Scientist: The target is a DUF2087 domain-containing protein from Bacillota: MSTTELYFEIEKFQDSEGRLTLFPAKRRNKIISLFYLATKFEADVIYTEKQINEIIEANHTFQDKWLLRRELINLGLLCRLTDGSEYWLSKEPPLIENLLL

The starting binder is a nanobody, numbered sequentially along its chain: QVQLVETGGGLVQAGGSLRLSCAASGNTSGINAMGWYRQAPGKQRELVAAIIGDILRLYADSVQGRFTISRDNAKNAVYLQMNSLTPEDTAVYFCNARGERRGRGSPPDQYWGQGTQVTVSS

Predicted complex (target, then binder):
Amino acid sequence: MSTTELYFEIEKFQDSEGRLTLFPAKRRNKIISLFYLATKFEADVIYTEKQINEIIEANHTFQDKWLLRRELINLGLLCRLTDGSEYWLSKEPPLIENLLL
Amino acid sequence: QVQLVETGGGLVQAGGSLRLSCAASGNTSGINAMGWYRQAPGKQRELVAAIIGDILRLYADSVQGRFTISRDNAKNAVYLQMNSLTPEDTAVYFCNARGERRGRGSPPDQYWGQGTQVTVSS
Repeated sequence: MSTTELYFEIEKFQDSEGRLTLFPAKRRNKIISLFYLATKFEADVIYTEKQINEIIEANHTFQDKWLLRRELINLGLLCRLTDGSEYWLSKEPPLIENLLL
Repeated sequence: QVQLVETGGGLVQAGGSLRLSCAASGNTSGINAMGWYRQAPGKQRELVAAIIGDILRLYADSVQGRFTISRDNAKNAVYLQMNSLTPEDTAVYFCNARGERRGRGSPPDQYWGQGTQVTVSS
């Protein structure tokens, strides 16, 4: 998948500011949306839960940061300590191509 | 304004390896994605690999498993490790950088390097 193709596919679910306007129902589109959202976090940064929630809130419009955070964790893009005190971007995330096959 | 400088090209035998480097300078604060395209003689420029943000890596089917893209944010640089090279990989390799989308319907700003030649002999 080229970067141009990824750009077009996620654009269907974005507003004019690049925020997700819905969480897609189909698995393929969910994965693309979550990877796009994960590009908003920096590697090698430790986030608090509040900071994670703020970034997710700024990048979607449907007021469900809890769903998106959980989905990022379940897909293996975002990691956390059990007590929720620290979050970080996965150092060994799955390859999107492997998930979309 | 962003300037991209590629290094690391050269002549290598089939089966060999090369590592390309691309450094970005200038007003790089808006760059979200960097990557590599290549153009062989008489052919159109094609995507080889891209990294978007820090986590999303994309590869052309022809190079997957052989090439690895990586990024050093402190240096605003991207690297392409090319292993198991074949003569079909011979091309000029261009670094590319893209900004974030700038509103409705507008494509992001795009920047290109001058290219570096990679030649793979049999």

How does it sit?

Colleague: It has no reliably predicted placement on the target. All the structures and binding effects here come from computation, not measurement. Each variant is compared with the best design so far, the parent sequence.

Scientist: How does Y59F, in CDR2, compare with the start in affinity?

Colleague: It is predicted to do far better and becomes the parent sequence. Removing the hydroxyl yields a defined pose, yet Phe59 only grazes the target's Glu97, so its contacts don't explain the gain.

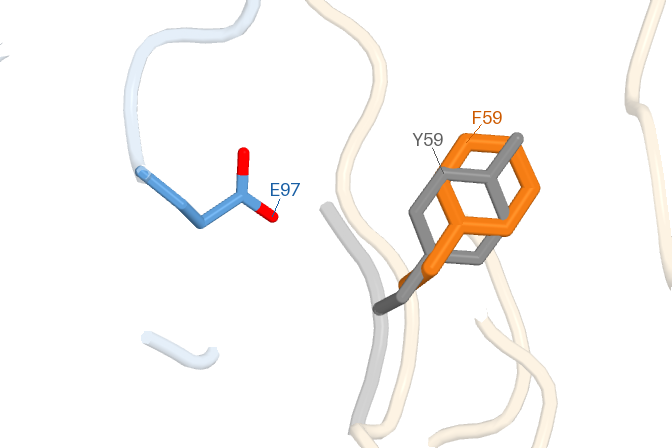
Y59F beside the target's Glu97, with the old side chain gray, the new one orange and target residues blue. Each close-up shows one of several predicted models, with close polar atoms joined by dashes; a bond that most other predictions lack is treated as absent in the text.

Scientist: Does I52F, also in CDR2, bind more tightly or more loosely?

Colleague: Far more loosely, by prediction. Ile52 rests against the target's Thr3 and Thr39, and with phenylalanine the pose becomes uncertain. The rigid ring may fit poorly between them.

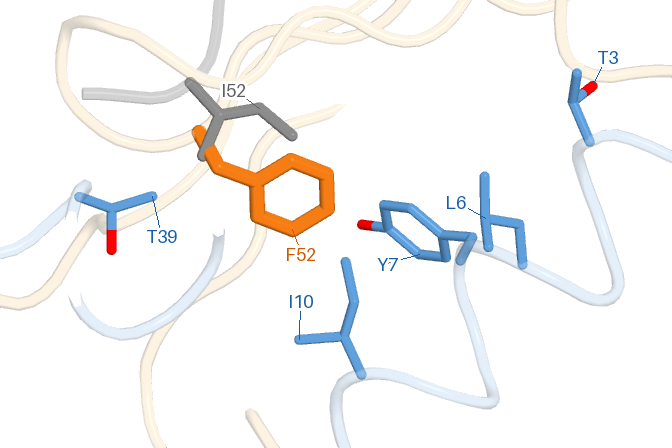
I52F with the target's Thr3, Leu6, Tyr7 and Thr39.

Scientist: Does combining R57I in CDR2 with R101F and S106G in CDR3 sacrifice strength?

Colleague: No, predicted strength is about the same, and the parent sequence stays. Binder position 101 trades a salt bridge with the target's Glu11 for packing against Phe8, Ile10 and Tyr36. Position 57 shifts from brushing the target's Glu97 to brushing Ile96, while 106 stays unengaged. The binder's Gln64 gains a hydrogen bond to Glu97. Gains and losses may cancel.

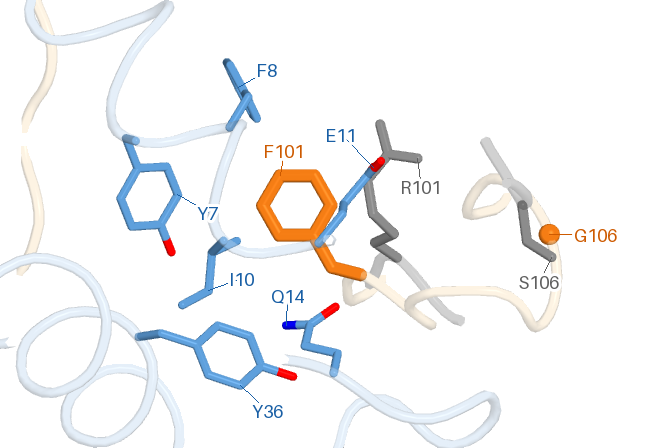
R101F and S106G with the target's Phe8, Ile10, Glu11 and Tyr36.

Scientist: Do G53A, D54S and L56Y, in CDR2, hold the target more firmly?

Colleague: No, much less firmly in the model, with no dependable pose. In the parent sequence, Gly53 skims the target's Thr39, Asp54 hydrogen-bonds to its Ala43 backbone, and Leu56 nestles among its Leu6, Phe35, Thr39 and Ile96. Shortening the aspartate or crowding that greasy patch could hurt, but the effects can't be separated.

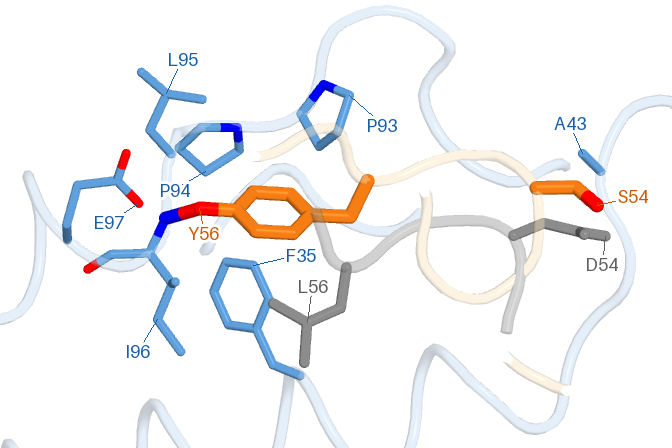
L56Y and D54S with the target's Phe35, Ala43 and Ile96.

Scientist: How do I55L and L58F in CDR2, plus R98L in CDR3, compare?

Colleague: They fall far short in predicted affinity, again without a settled pose. Ile55 normally occupies a largely hydrophobic pocket formed by the target's Ala38, Thr39, Leu77, Leu89 and Pro93. Leu58 leans on the target's Thr3, and Arg98 hydrogen-bonds to it, which a leucine side chain cannot do. Any of the three could be responsible.

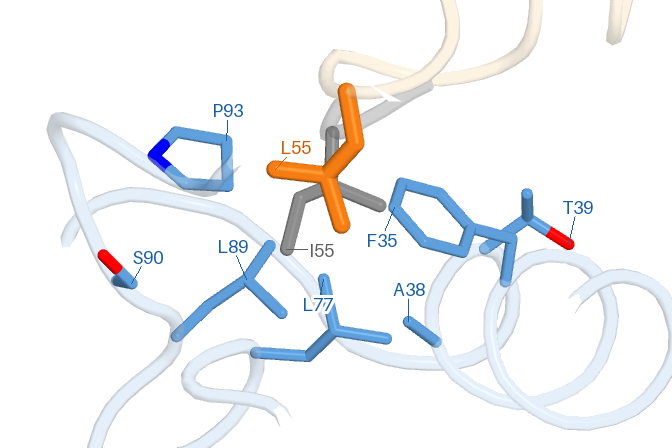
I55L with the target's Ala38, Thr39, Leu77, Leu89 and Pro93.

Scientist: Is R101V tighter or looser?

Colleague: Tighter, as modelled, and it becomes the parent sequence. The salt bridge to the target's Glu11 goes, but Val101 packs against the target's Tyr7, as the binder's Arg98 now does too. Compact nonpolar contact with that ring appears worth more than the charge pair.

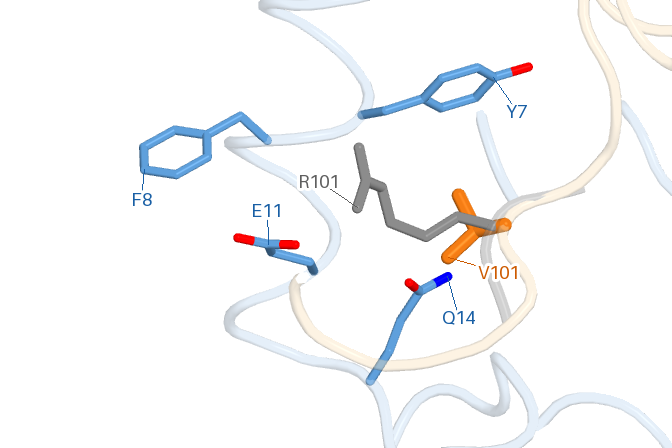
R101V with the target's Tyr7 and Glu11.

Scientist: Do N32H in CDR1, I52F and G105Y in CDR3 together cost binding strength?

Colleague: Yes, the predicted loss is large. Binder position 32 moves its hydrogen bond from the target's Tyr7 to Thr39, while 52 leaves Thr39 for Thr3 and Leu6. Tyr105 loses glycine's faint contact with the target's Glu11. Phe52 is a suspect, given its earlier result.

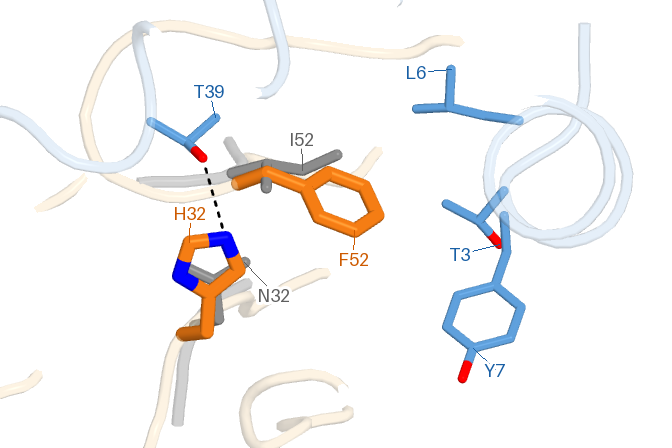
I52F and N32H with the target's Thr3, Leu6, Tyr7 and Thr39.

Scientist: Is the grip firmer with I52F alone on this parent sequence?

Colleague: No, it is computed to be much weaker. Ile52's packing on the target's Thr39 gives way to an uncertain pose. This swap alone could account for the previous loss.

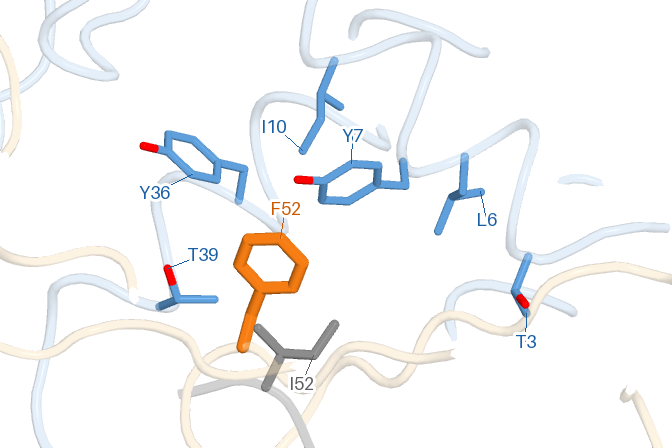
I52F with the target's Thr3, Tyr7, Tyr36 and Thr39.

Scientist: How does N32H compare when joined by R102K and S106R in CDR3?

Colleague: It is predicted to outperform the parent sequence, and all three swaps carry forward. His32 exchanges the hydrogen bond to the target's Tyr7 for both bonding and packing with Thr39. Lys102 extends a light touch on the target's Ser16 to Glu17 and Gly18, and Arg106 newly grazes Glu11 and Ser16. Positive charge may suit that acidic area, though no single swap earns the credit.

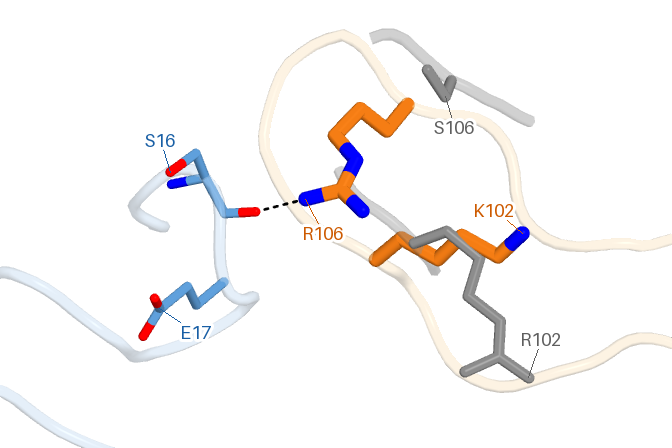
R102K and S106R with the target's Ser16 and Glu17.

Scientist: Does H32R tighten or loosen binding?

Colleague: It loosens predicted binding sharply. Arg32 bonds to the backbone of the target's Thr39 but loses histidine's packing, and its charge approaches the target's Lys40, probably causing repulsion. The binder's Leu47, Phe59 and Arg98 also lose contacts.

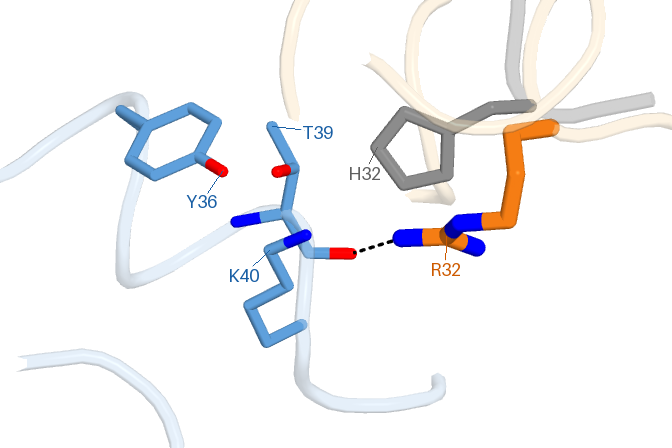
H32R with the target's Tyr36, Thr39 and Lys40.

Scientist: Is strength sacrificed with I55L, G105K and R106S?

Colleague: Yes, a great deal, by prediction. Leu55 stays in the pocket but swaps the target's Thr39 for Phe35. Lys105 loses glycine's backbone hydrogen bond to the target's Glu11, and Ser106 no longer reaches that glutamate. The binder's Phe59 also lets go of Leu95 and Glu97. Either loop could be at fault.

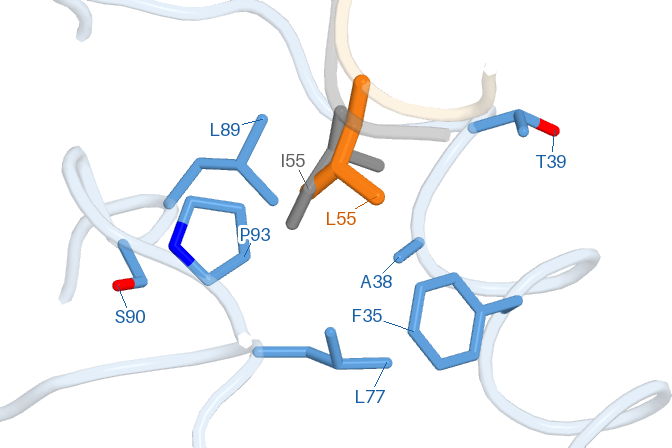
I55L with the target's Phe35, Thr39, Leu77 and Leu89.

Scientist: Does L58Y hold the target more firmly?

Colleague: No, far less firmly in the model. Leu58 lies against the target's Thr3 and Leu6, whereas tyrosine meets Met1, Ser2 and Glu97. Despite new CDR3 contacts, the binder's His32, Phe59 and Pro108 lose packing, suggesting the larger ring shifts the whole fit.

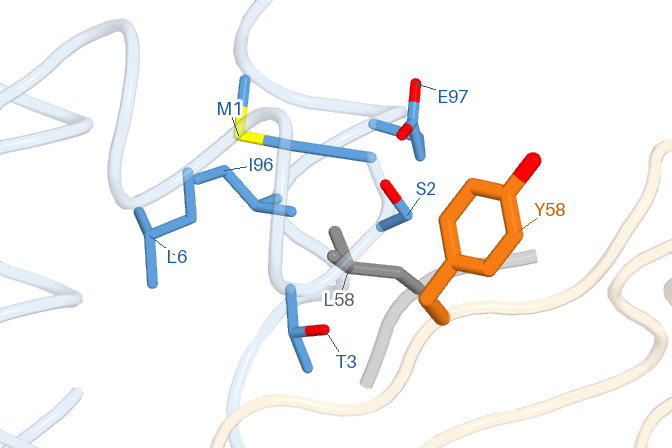
L58Y with the target's Met1, Ser2, Thr3, Leu6 and Glu97.

Scientist: How does L56T compare?

Colleague: Its expected affinity is far lower, and no clear pose emerges. Shorter and more polar, threonine probably cannot fill leucine's place among the target's Leu6, Phe35, Thr39 and Ile96.

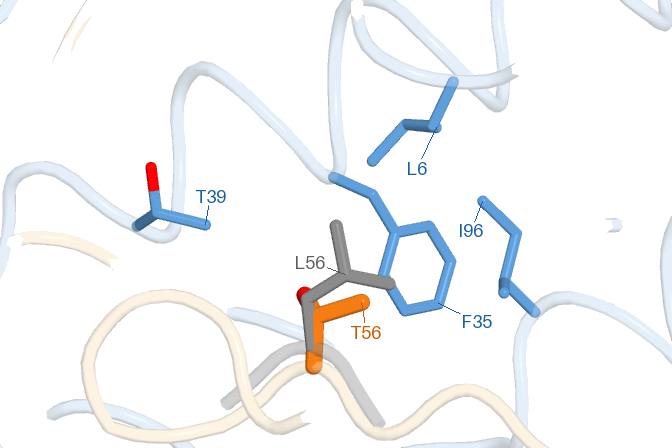
L56T laid onto the earlier design's pose, with the target's Leu6, Phe35, Thr39 and Ile96.

Scientist: Are R98N, P108A and Q110E, all in CDR3, tighter or looser together?

Colleague: Tighter, by prediction, giving a new parent sequence. Arg98 bonded to the target's Thr3 and Thr4 and packed on Tyr7, whereas Asn98 hydrogen-bonds to Tyr7. Ala108 gives up proline's contact with that ring, but the binder's Pro107 takes it over, and Lys102 settles against the target's Glu17. Position 110 has no lasting contact either way. The loop may sit better as a whole.

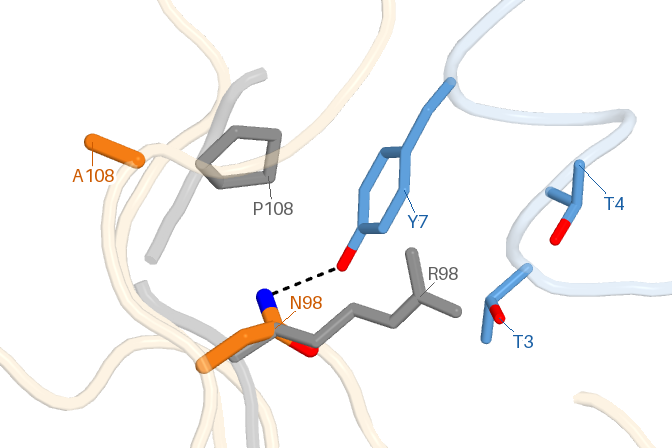
R98N and P108A with the target's Thr3, Thr4 and Tyr7.

Scientist: Do I55P, L58I and R104Q give up strength?

Colleague: Yes, modelled strength drops steeply. Pro55 no longer reaches the target's Leu77 and Pro93, and Ile58 exchanges the target's Thr3 for Leu6. Gln104, in CDR3, skims Glu11 as arginine did. The binder's His32 and Asn98 lose their hydrogen bonds. An underfilled pocket is plausible, but not isolated.

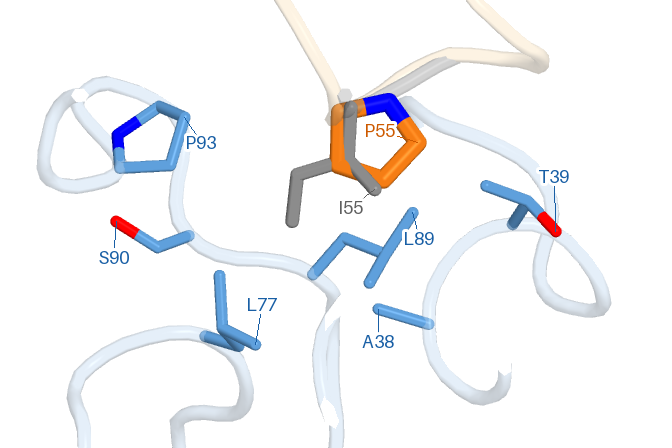
I55P with the target's Ala38, Leu77, Leu89 and Pro93.

Scientist: Does K102R bind more firmly?

Colleague: No, about as firmly in the predictions, so lysine stays. Arginine keeps the positive charge and the packing against the target's Glu17, and losing contact with Gly18 seems to matter little.

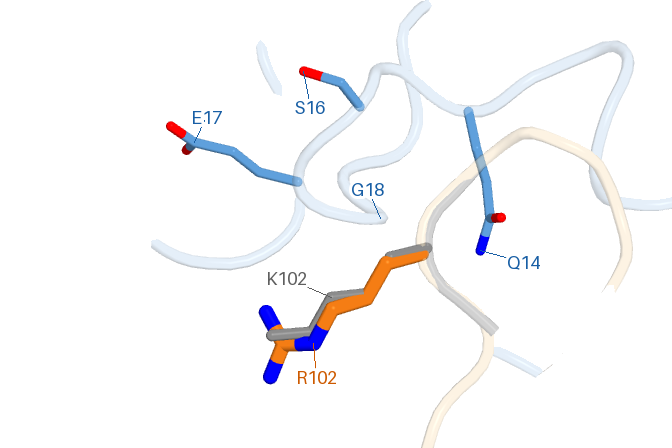
K102R with the target's Glu17 and Gly18.

Scientist: Which design is best overall?

Colleague: The one carrying N32H, Y59F, R98N, R101V, R102K, S106R, P108A and Q110E, with a confidently modelled interface and far better predicted binding than the start: QVQLVETGGGLVQAGGSLRLSCAASGNTSGIHAMGWYRQAPGKQRELVAAIIGDILRLFADSVQGRFTISRDNAKNAVYLQMNSLTPEDTAVYFCNANGEVKGRGRPADEYWGQGTQVTVSS

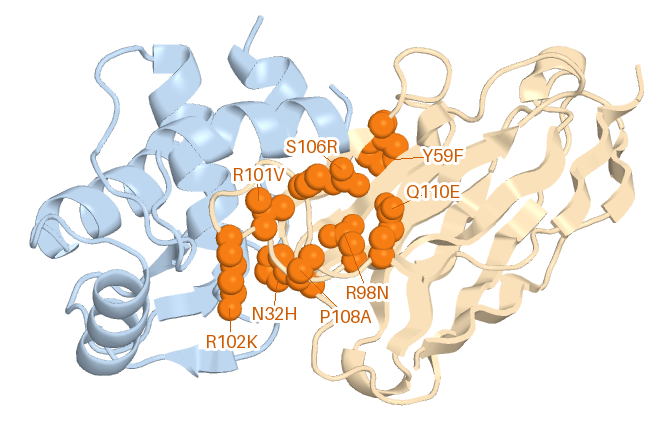
The final complex, with the target pale blue, the binder pale orange and side chains that differ from the start as orange spheres.

Scientist: What does this target want from a binder?

Colleague: The predictions favor an aliphatic CDR2: Ile52 against the target's Tyr7 and Thr39, Ile55 in the Leu77 and Leu89 pocket, Leu56 by Phe35 and Ile96, and Leu58 by Thr3. Alongside them, the binder's Asp54 bonds to the Ala43 backbone, and phenylalanine is preferred to tyrosine at 59.

The favored design also surrounds the target's Tyr7 with Asn98, Val101 and Pro107, bonds His32 to Thr39, and pairs Glu100 with Lys40. Either lysine or arginine serves at binder position 102, near the target's Glu17.

The predictions argue against phenylalanine at binder position 52, tyrosine at 58, threonine at 56, and arginine at 32 beside the target's Lys40. Keeping Ile55 is prudent too, although it was only ever changed along with other residues.